# Substitutions in a minibinder against a flagellar FlbD family protein

The target was a flagellar FlbD family protein from Selenomonadaceae.

Target sequence: MREGMEGEPVMIMLTKFNSKTNKKGEFVLNAEIIESIEETPDTVVTLTNGKKLIVEEPMEEIVRRTIKYRRALHQN

Starting binder sequence: QPLFEDGRPGPLNVRAPLKDGRIRNLTLRAASIAAIVLKARAQVPPDEYEEVFKAIAKEPLSPRARRILARLMRVMREEMAQ

In silico complex, binder last:
């Protein structure tokens, strides 16, 4: 059981770049653990545990995908 | 980057009047306005997004946060219209 705030998880697919291998990889992220999104100029997502991910999607696309996910769950 | 125009730290306390007369109260903590938006949309059903995001926009946000929020609200409206 998670402590603290309760909410519906929102799972989005993003593309991260592994700078050590120069390879791209798709991964799934729970948007609830995003602490910040910065564009400098790469899109850097900082998670609540302090981990930073460089993703290929711009900030607006990350937000768009979270909305698409919630709409899909509620459209029946 | 500061969320508020006066540079004070969070949280962002939002009171959003809903269509049915209720008030949605949220306390939102995040390091950027994009993360604030993500946290807000996680806490309310989609039919409350417009009212909640409008209430966030009424807060005394920094000019940068306000511009980013306006962009993100446009994204939300486009997606909700589909």
């Amino acid at each position: 059981m998670r402590e603290g705030m309760e909410g519906e998880p929102v799972m989005i697919m993003l593309t991260k770049f592994n700078s050590k291998t120069n390879k791209k990889g798709e991964f799934v992220l729970n948007a609830e653990i995003i602490e910040s999104i910065e564009e400098t100029p790469d899109t850097v997502v900082t998670l609540t545990n302090g981990k930073k991910l460089i993703v290929e999607e711009p900030m607006e696309e990350i937000v768009r995908r979270t909305i698409k996910y919630r709409r899909a769950l509620h459209q029946n | 980057q500061p969320l508020f125009e006066d540079g004070r730290p969070g949280p962002l306390n939002v009171r959003a009047p809903l269509k049915d007369g209720r008030i949605r109260n949220l306390t939102l903590r995040a390091a950027s306005i994009a993360a604030i938006v993500l946290k807000a949309r996680a806490q309310v059903p989609p039919d409350e997004y417009e009212e909640v995001f409008k209430a966030i926009a009424k807060e005394p946000l920094s000019p940068r946060a306000r511009r980013i929020l306006a962009r993100l609200m446009r994204v939300m409206r486009e997606e909700m219209a589909q």

However plausible they look, the structures and binding effects here were all computed, not measured.

## Step 1: Lys39→Arg

The model said Lys39→Arg strengthened the interface. On the binder's first helix, lysine had only grazed target Glu32 and Ile34. Arginine hydrogen-bonded to the backbone of target Ile34 and formed a salt bridge with Glu35, probably because its broad guanidinium group can serve several acceptors at once. This design became the reference, the basis for subsequent substitutions and comparisons.

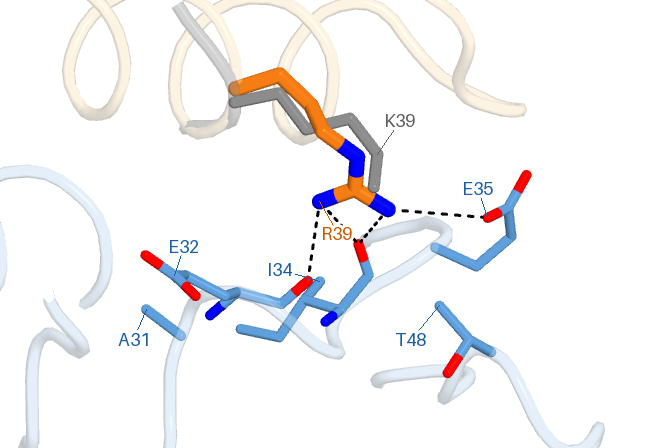
Lys39→Arg near target Glu32, Ile34 and Glu35, with the old side chain gray, the new one orange and target residues blue. The close-ups each come from a single predicted structure, whose polar contacts are dashed; the text goes by what most predictions agree on, which may be fewer bonds.

## Step 2: Leu38→Tyr + Arg71→Lys + Val75→Lys

With Leu38→Tyr + Arg71→Lys + Val75→Lys, predicted binding went sharply downward. Binder Leu38 had nestled against target Ile34, Val63 and Thr66, binder Arg71 had paired with target Glu39 and Glu60, and Val75 had rested on target Glu60 and Arg64. The variant could not be placed reliably. Tyrosine may have been too large and polar for the leucine's site, but no single culprit was isolated. The reference stayed.

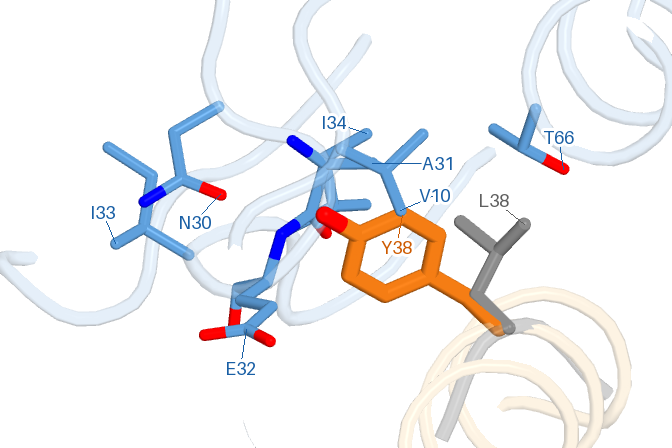
Leu38→Tyr overlaid on the reference pose, near target Val10, Ile34 and Thr66.

## Step 3: Leu3→Val

Taken on its own, Leu3→Val appeared binding-neutral in the model. Neither side chain kept a lasting contact with the target from this binder loop, so shortening it presumably mattered little. Elsewhere, binder Arg41 picked up a hydrogen bond to target Thr66 without evident benefit. Leucine was retained.

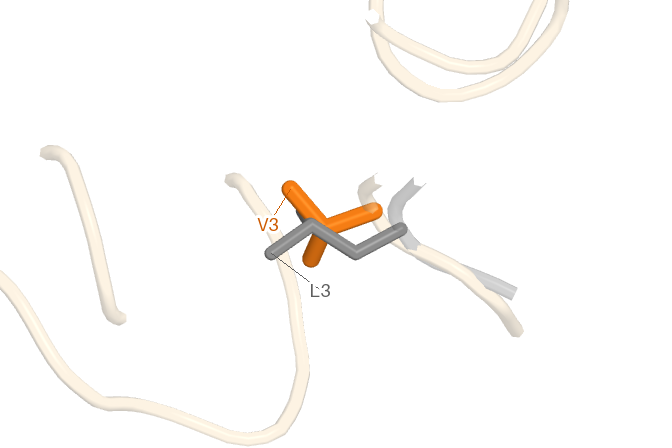
Leu3→Val, with no target residue near enough to draw.

## Step 4: Met76→Gln

Met76→Gln rendered the modelled binder far less sticky toward the target. Methionine, on the binder's third helix, had lain against target Ile67, and with glutamine no dependable binding pose emerged. The two side chains are similar in length, which suggested that the trouble lay in putting a polar amide against a hydrophobic surface. The substitution was dropped.

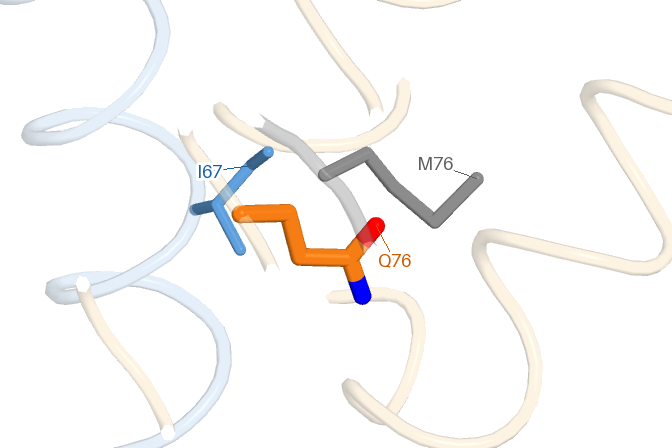
Met76→Gln overlaid on the reference pose, beside target Ile67.

## Step 5: Glu78→Met

According to the model, Glu78→Met left the interface about as strong as before. The glutamate on the binder's third helix had formed a salt bridge with target Arg64, whereas methionine found no regular partner. Exposed ion pairs often contribute little because water competes for both charges, which may have applied here. The reference kept Glu78.

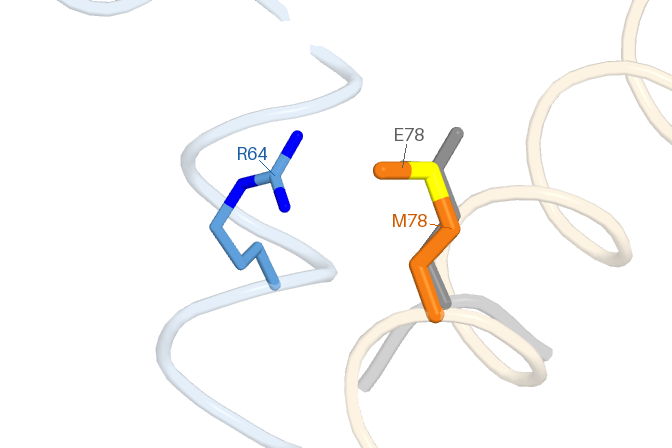
Glu78→Met beside target Arg64.

## Step 6: Ala31→Ile

For Ala31→Ile, the predicted direction of binding was downward. This binder loop residue had touched Glu35 on a target strand and held it through backbone hydrogen bonds, including a main-chain pairing. Isoleucine kept the touch but lost the bonds, perhaps because its branched bulk stopped the backbones from lining up. It was not carried forward.

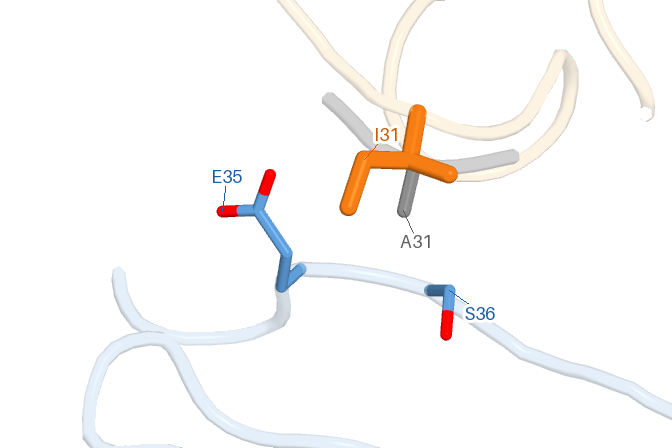
Ala31→Ile beside target Glu35 and Ser36.

## Step 7: Arg39→His + Tyr49→Phe + Val75→Met

Taken together, Arg39→His + Tyr49→Phe + Val75→Met appeared to disfavor modelled binding. Histidine, shorter and mostly uncharged, kept the hydrogen bond to the target's Ile34 backbone but lost the salt bridge with Glu35. Phe49 gave up tyrosine's faint contact with target Arg70, while Met75 traded target Glu60 for Val63 and Ile67, still touching Arg64.

Binder Ala31 also lost a hydrogen bond to target Glu35, and binder Ala35 lost its packing there. A looser hold on that glutamate was a plausible cause, though the substitutions were not separated. None was kept.

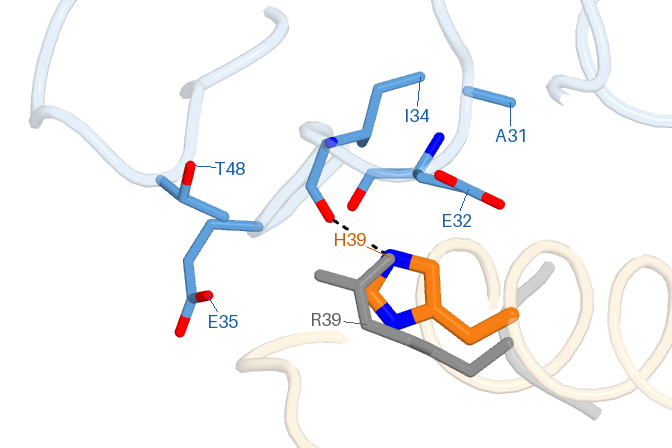
Arg39→His near target Glu32, Ile34 and Glu35.

## Step 8: Val44→Glu + Leu72→His + Met76→Pro

In the prediction, Val44→Glu + Leu72→His + Met76→Pro made the binder much less sticky, and no credible complex formed. Binder Val44 had used its backbone to bond with target Arg70, Leu72 had covered target Met59, Glu60 and Val63, and Met76 had met target Ile67. Histidine brought polarity to a largely greasy contact, and proline tends to break helices, so either could have undermined the third helix's grip. The reference was unchanged.

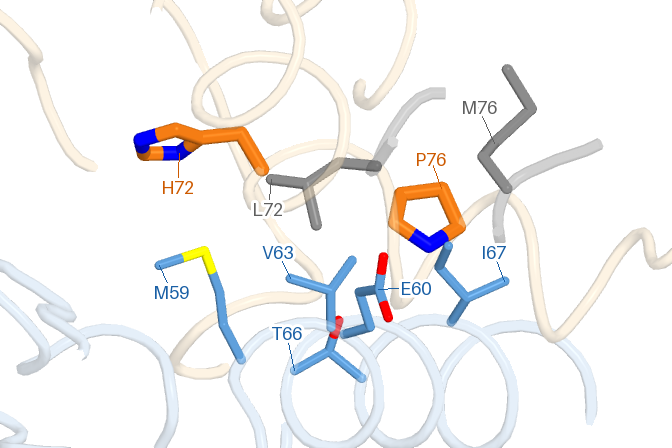
Leu72→His + Met76→Pro overlaid on the reference pose, with target Met59, Glu60, Val63 and Ile67.

## Step 9: Tyr49→Glu + Arg71→Asn + Met80→Trp

The model said Tyr49→Glu + Arg71→Asn + Met80→Trp weakened the interface. Glu49, on the binder's second helix, gained a salt bridge with target Lys68. However, binder Asn71 offered only a hydrogen bond and packing at target Glu60, where arginine had bridged to both Glu39 and Glu60. Trp80 lost methionine's contact with the target's own Arg71, and several other contacts rearranged. The losses apparently outweighed the new ion pair, and the set was discarded.

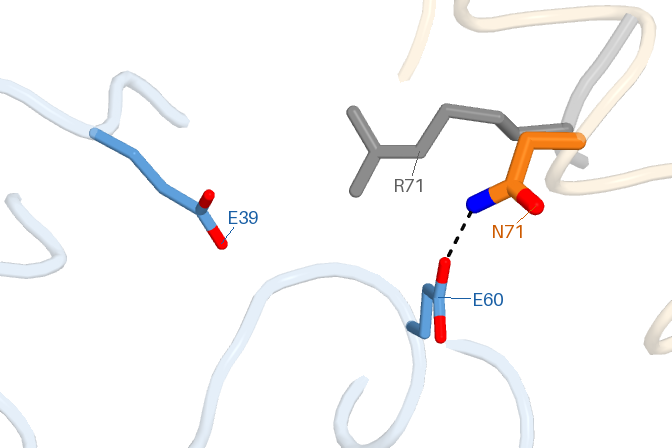
Binder Arg71→Asn facing target Glu39 and Glu60.

## Step 10: Glu79→Pro

Glu79→Pro sent computed binding downward. Late in the binder's third helix, glutamate had lain across target Arg64, Ile67 and Lys68, with a salt bridge to Arg64 and a backbone hydrogen bond to target Arg71. Proline merely brushed Lys68. The pose shifted, and despite some new contacts, binder Arg41 and Val44 lost their backbone bonds to target Arg70. Both the missing side chain and a distorted helix may have contributed. Glu79 stayed.

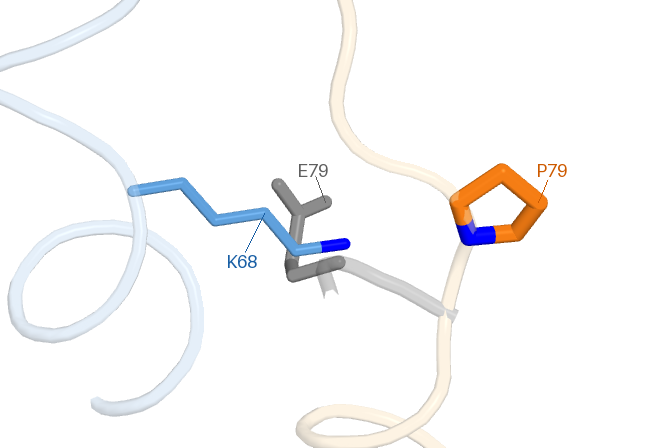
Glu79→Pro near target Lys68, with the earlier binder overlaid on the variant's pose.

## Step 11: Met80→Tyr

On its own, Met80→Tyr appeared to disfavor binding in the model. Methionine had leaned on target Arg71, but tyrosine settled on nothing. Contacts from binder Pro46 to target His74 and from binder Glu79 to target Lys68 also disappeared. A rigid ring seemed to fit this reference less readily than a flexible chain, consistent with tryptophan in step 9. Methionine was retained.

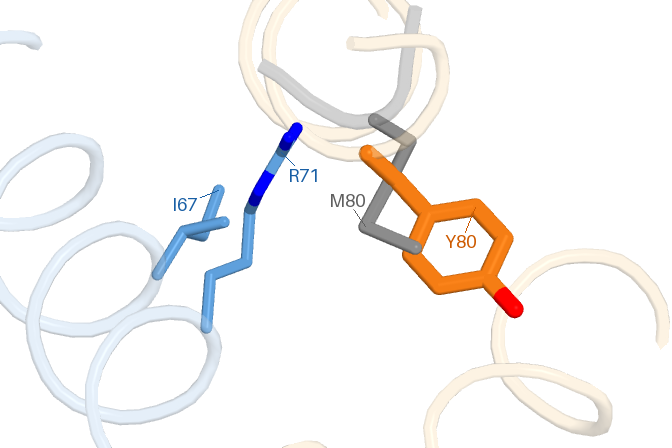
Met80→Tyr near target Ile67 and Arg71.

## Step 12: Pro45→Gln

Pro45→Gln left the binder's predicted stickiness about the same. In the loop before the binder's second helix, proline had just skimmed target Arg70, while glutamine hydrogen-bonded to target His74. That bond may only have repaid the cost of a more flexible loop. The reference did not change.

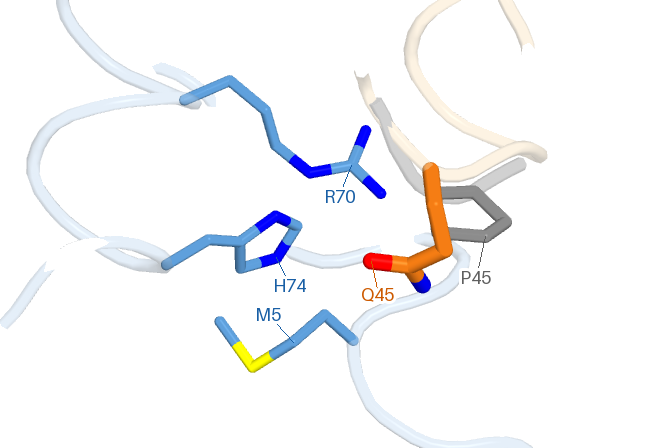
Pro45→Gln with target Met5, Arg70 and His74.

## Step 13: Pro45→Val + Leu72→Phe + Glu78→Pro

By the model's account, Pro45→Val + Leu72→Phe + Glu78→Pro greatly weakened the interface, leaving no trustworthy pose. Binder positions 45 and 78 had each tolerated a different substitution, so losing their contacts with target Arg70 and Arg64 seemed an insufficient explanation. More likely, proline disturbed the third helix, phenylalanine crowded the leucine's site at target Met59 and Val63, or both. All were dropped.

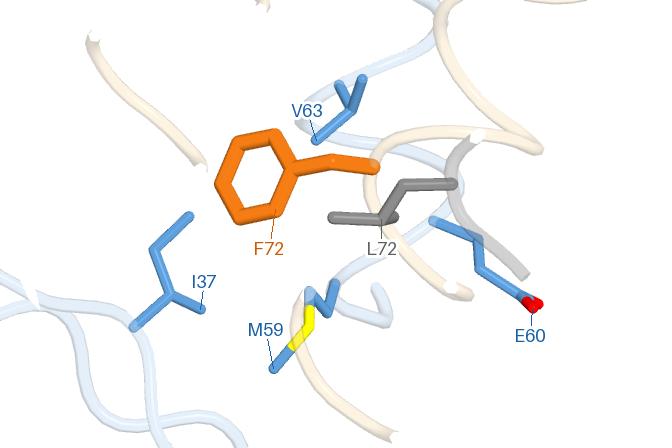
Leu72→Phe overlaid on the reference pose, among target Ile37, Met59, Glu60 and Val63.

## Step 14: Ala31→Gly + Arg41→Leu + Gln43→Leu

With Ala31→Gly + Arg41→Leu + Gln43→Leu, predicted binding went sharply upward. On the binder's first helix, Arg41 had touched target Val10 and Thr66 but held its positive charge close to target Arg70. Leucine removed that charge, sat against target Thr66 and Ile67, and preserved the backbone hydrogen bond to Arg70.

Gly31 gave up alanine's packing on target Glu35 but kept the backbone bonds that isoleucine had lost. Position 43 had no persistent target contact before or after. Binder Ala42 also gained contact with target Glu32, and Pro46 with target Arg70 and Arg71.

Replacing charge repulsion with hydrophobic packing at position 41 was an attractive explanation, but no variant tested it alone. All three substitutions entered the new reference.

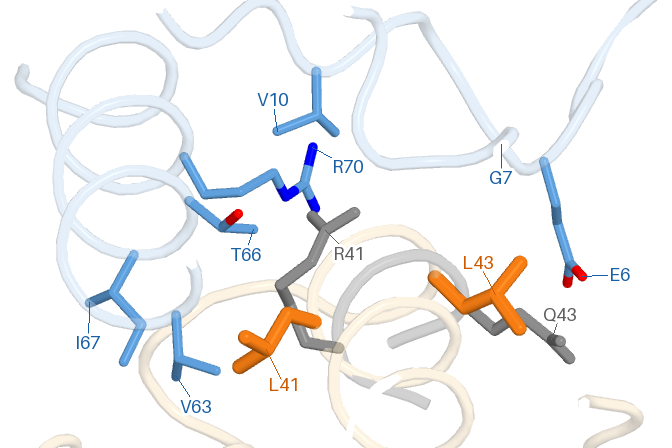
Arg41→Leu + Gln43→Leu with target Val10, Thr66, Ile67 and Arg70.

## Step 15: Ala42→Arg + Pro46→Glu + Met80→Tyr

As a group, Ala42→Arg + Pro46→Glu + Met80→Tyr appeared to disfavor computed binding. Binder Arg42 added a salt bridge with target Glu32, and this time Tyr80 reached target Ile67 and Arg71. Glu46 paired with target Arg71 but surrendered proline's packing across Arg70, Arg71 and His74. Binder Ala35 and Tyr49 also slipped off target Ile34 and Ile67, respectively. The new ion pairs seemingly could not replace a close fit, so the reference stood.

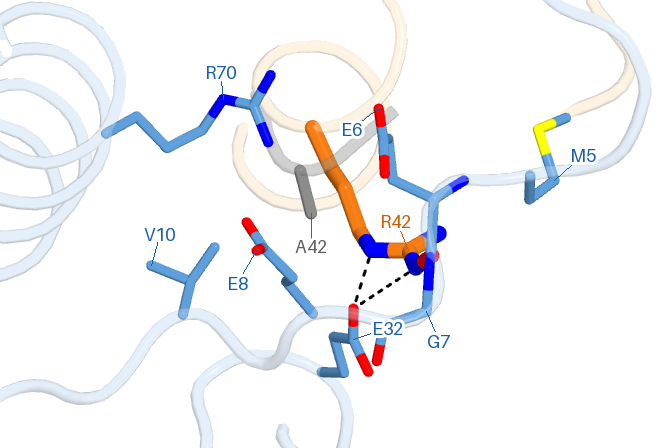
Ala42→Arg near target Val10, Glu32 and Arg70.

## Step 16: Ala34→Met + Arg39→Ile + Ala42→Gln

Ala34→Met + Arg39→Ile + Ala42→Gln rendered the binder far less sticky in the prediction. Binder Met34 kept alanine's contacts with target Ile37 and Met59 and added Ile62 and Val63. Ile39 touched target Met5 but lost arginine's bonds to the Glu32 and Ile34 backbones and its salt bridge with Glu35. Gln42 met target Met5 and Val10 in place of Glu32.

Binder Ala35 came off target Ile34 and Glu35, and Leu38 off target Val63. The lost polar anchor and crowding by methionine were both possible causes. None of the substitutions was kept.

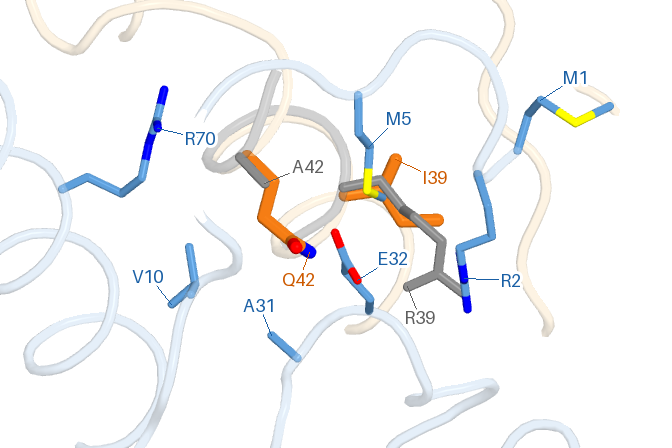
Arg39→Ile + Ala42→Gln with target Met5, Val10 and Glu32.

## The final design and the target's preferences

The best design was the reference from step 14, carrying Ala31→Gly + Lys39→Arg + Arg41→Leu + Gln43→Leu. It was predicted to bind far better than the starting design, with a confidently modelled interface.

Final binder sequence: QPLFEDGRPGPLNVRAPLKDGRIRNLTLRAGSIAAIVLRALALVPPDEYEEVFKAIAKEPLSPRARRILARLMRVMREEMAQ

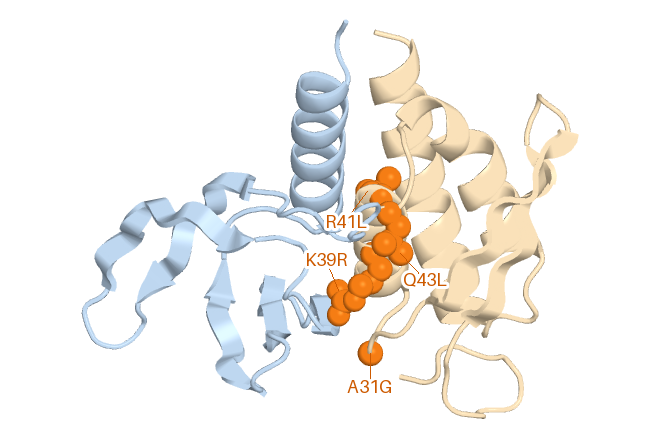
The whole final complex, with the target pale blue, the binder pale orange and side chains that differ from the start as orange spheres.

Along the target's Glu32 to Ile37 stretch, the predictions favored close backbone contact: a small residue at binder position 31, with Ser32 beside it, and arginine at 39 to engage target Glu35 and the neighbouring backbone.

Against the target helix, they favored nonpolar side chains over Met59, Val63, Thr66 and Ile67, supplied by binder Ala34, Leu38, Leu41, Leu72 and Met76. Of these, only Met76 was tested alone. Farther along, binder Glu79 and a flexible Met80 each mattered individually, while Pro46 provided packing around target Arg70 to His74. Binder Arg71 complemented target Glu39 and Glu60, whereas positions 3, 45 and 78 each tolerated a substitution.

The predictions argued against bulk at binder position 31, polarity at 76, an aromatic ring at 80 and proline in the third helix. More tentatively, they discouraged larger rings at 38 and 72, positive charge beside target Arg70, and trading established packing for extra salt bridges.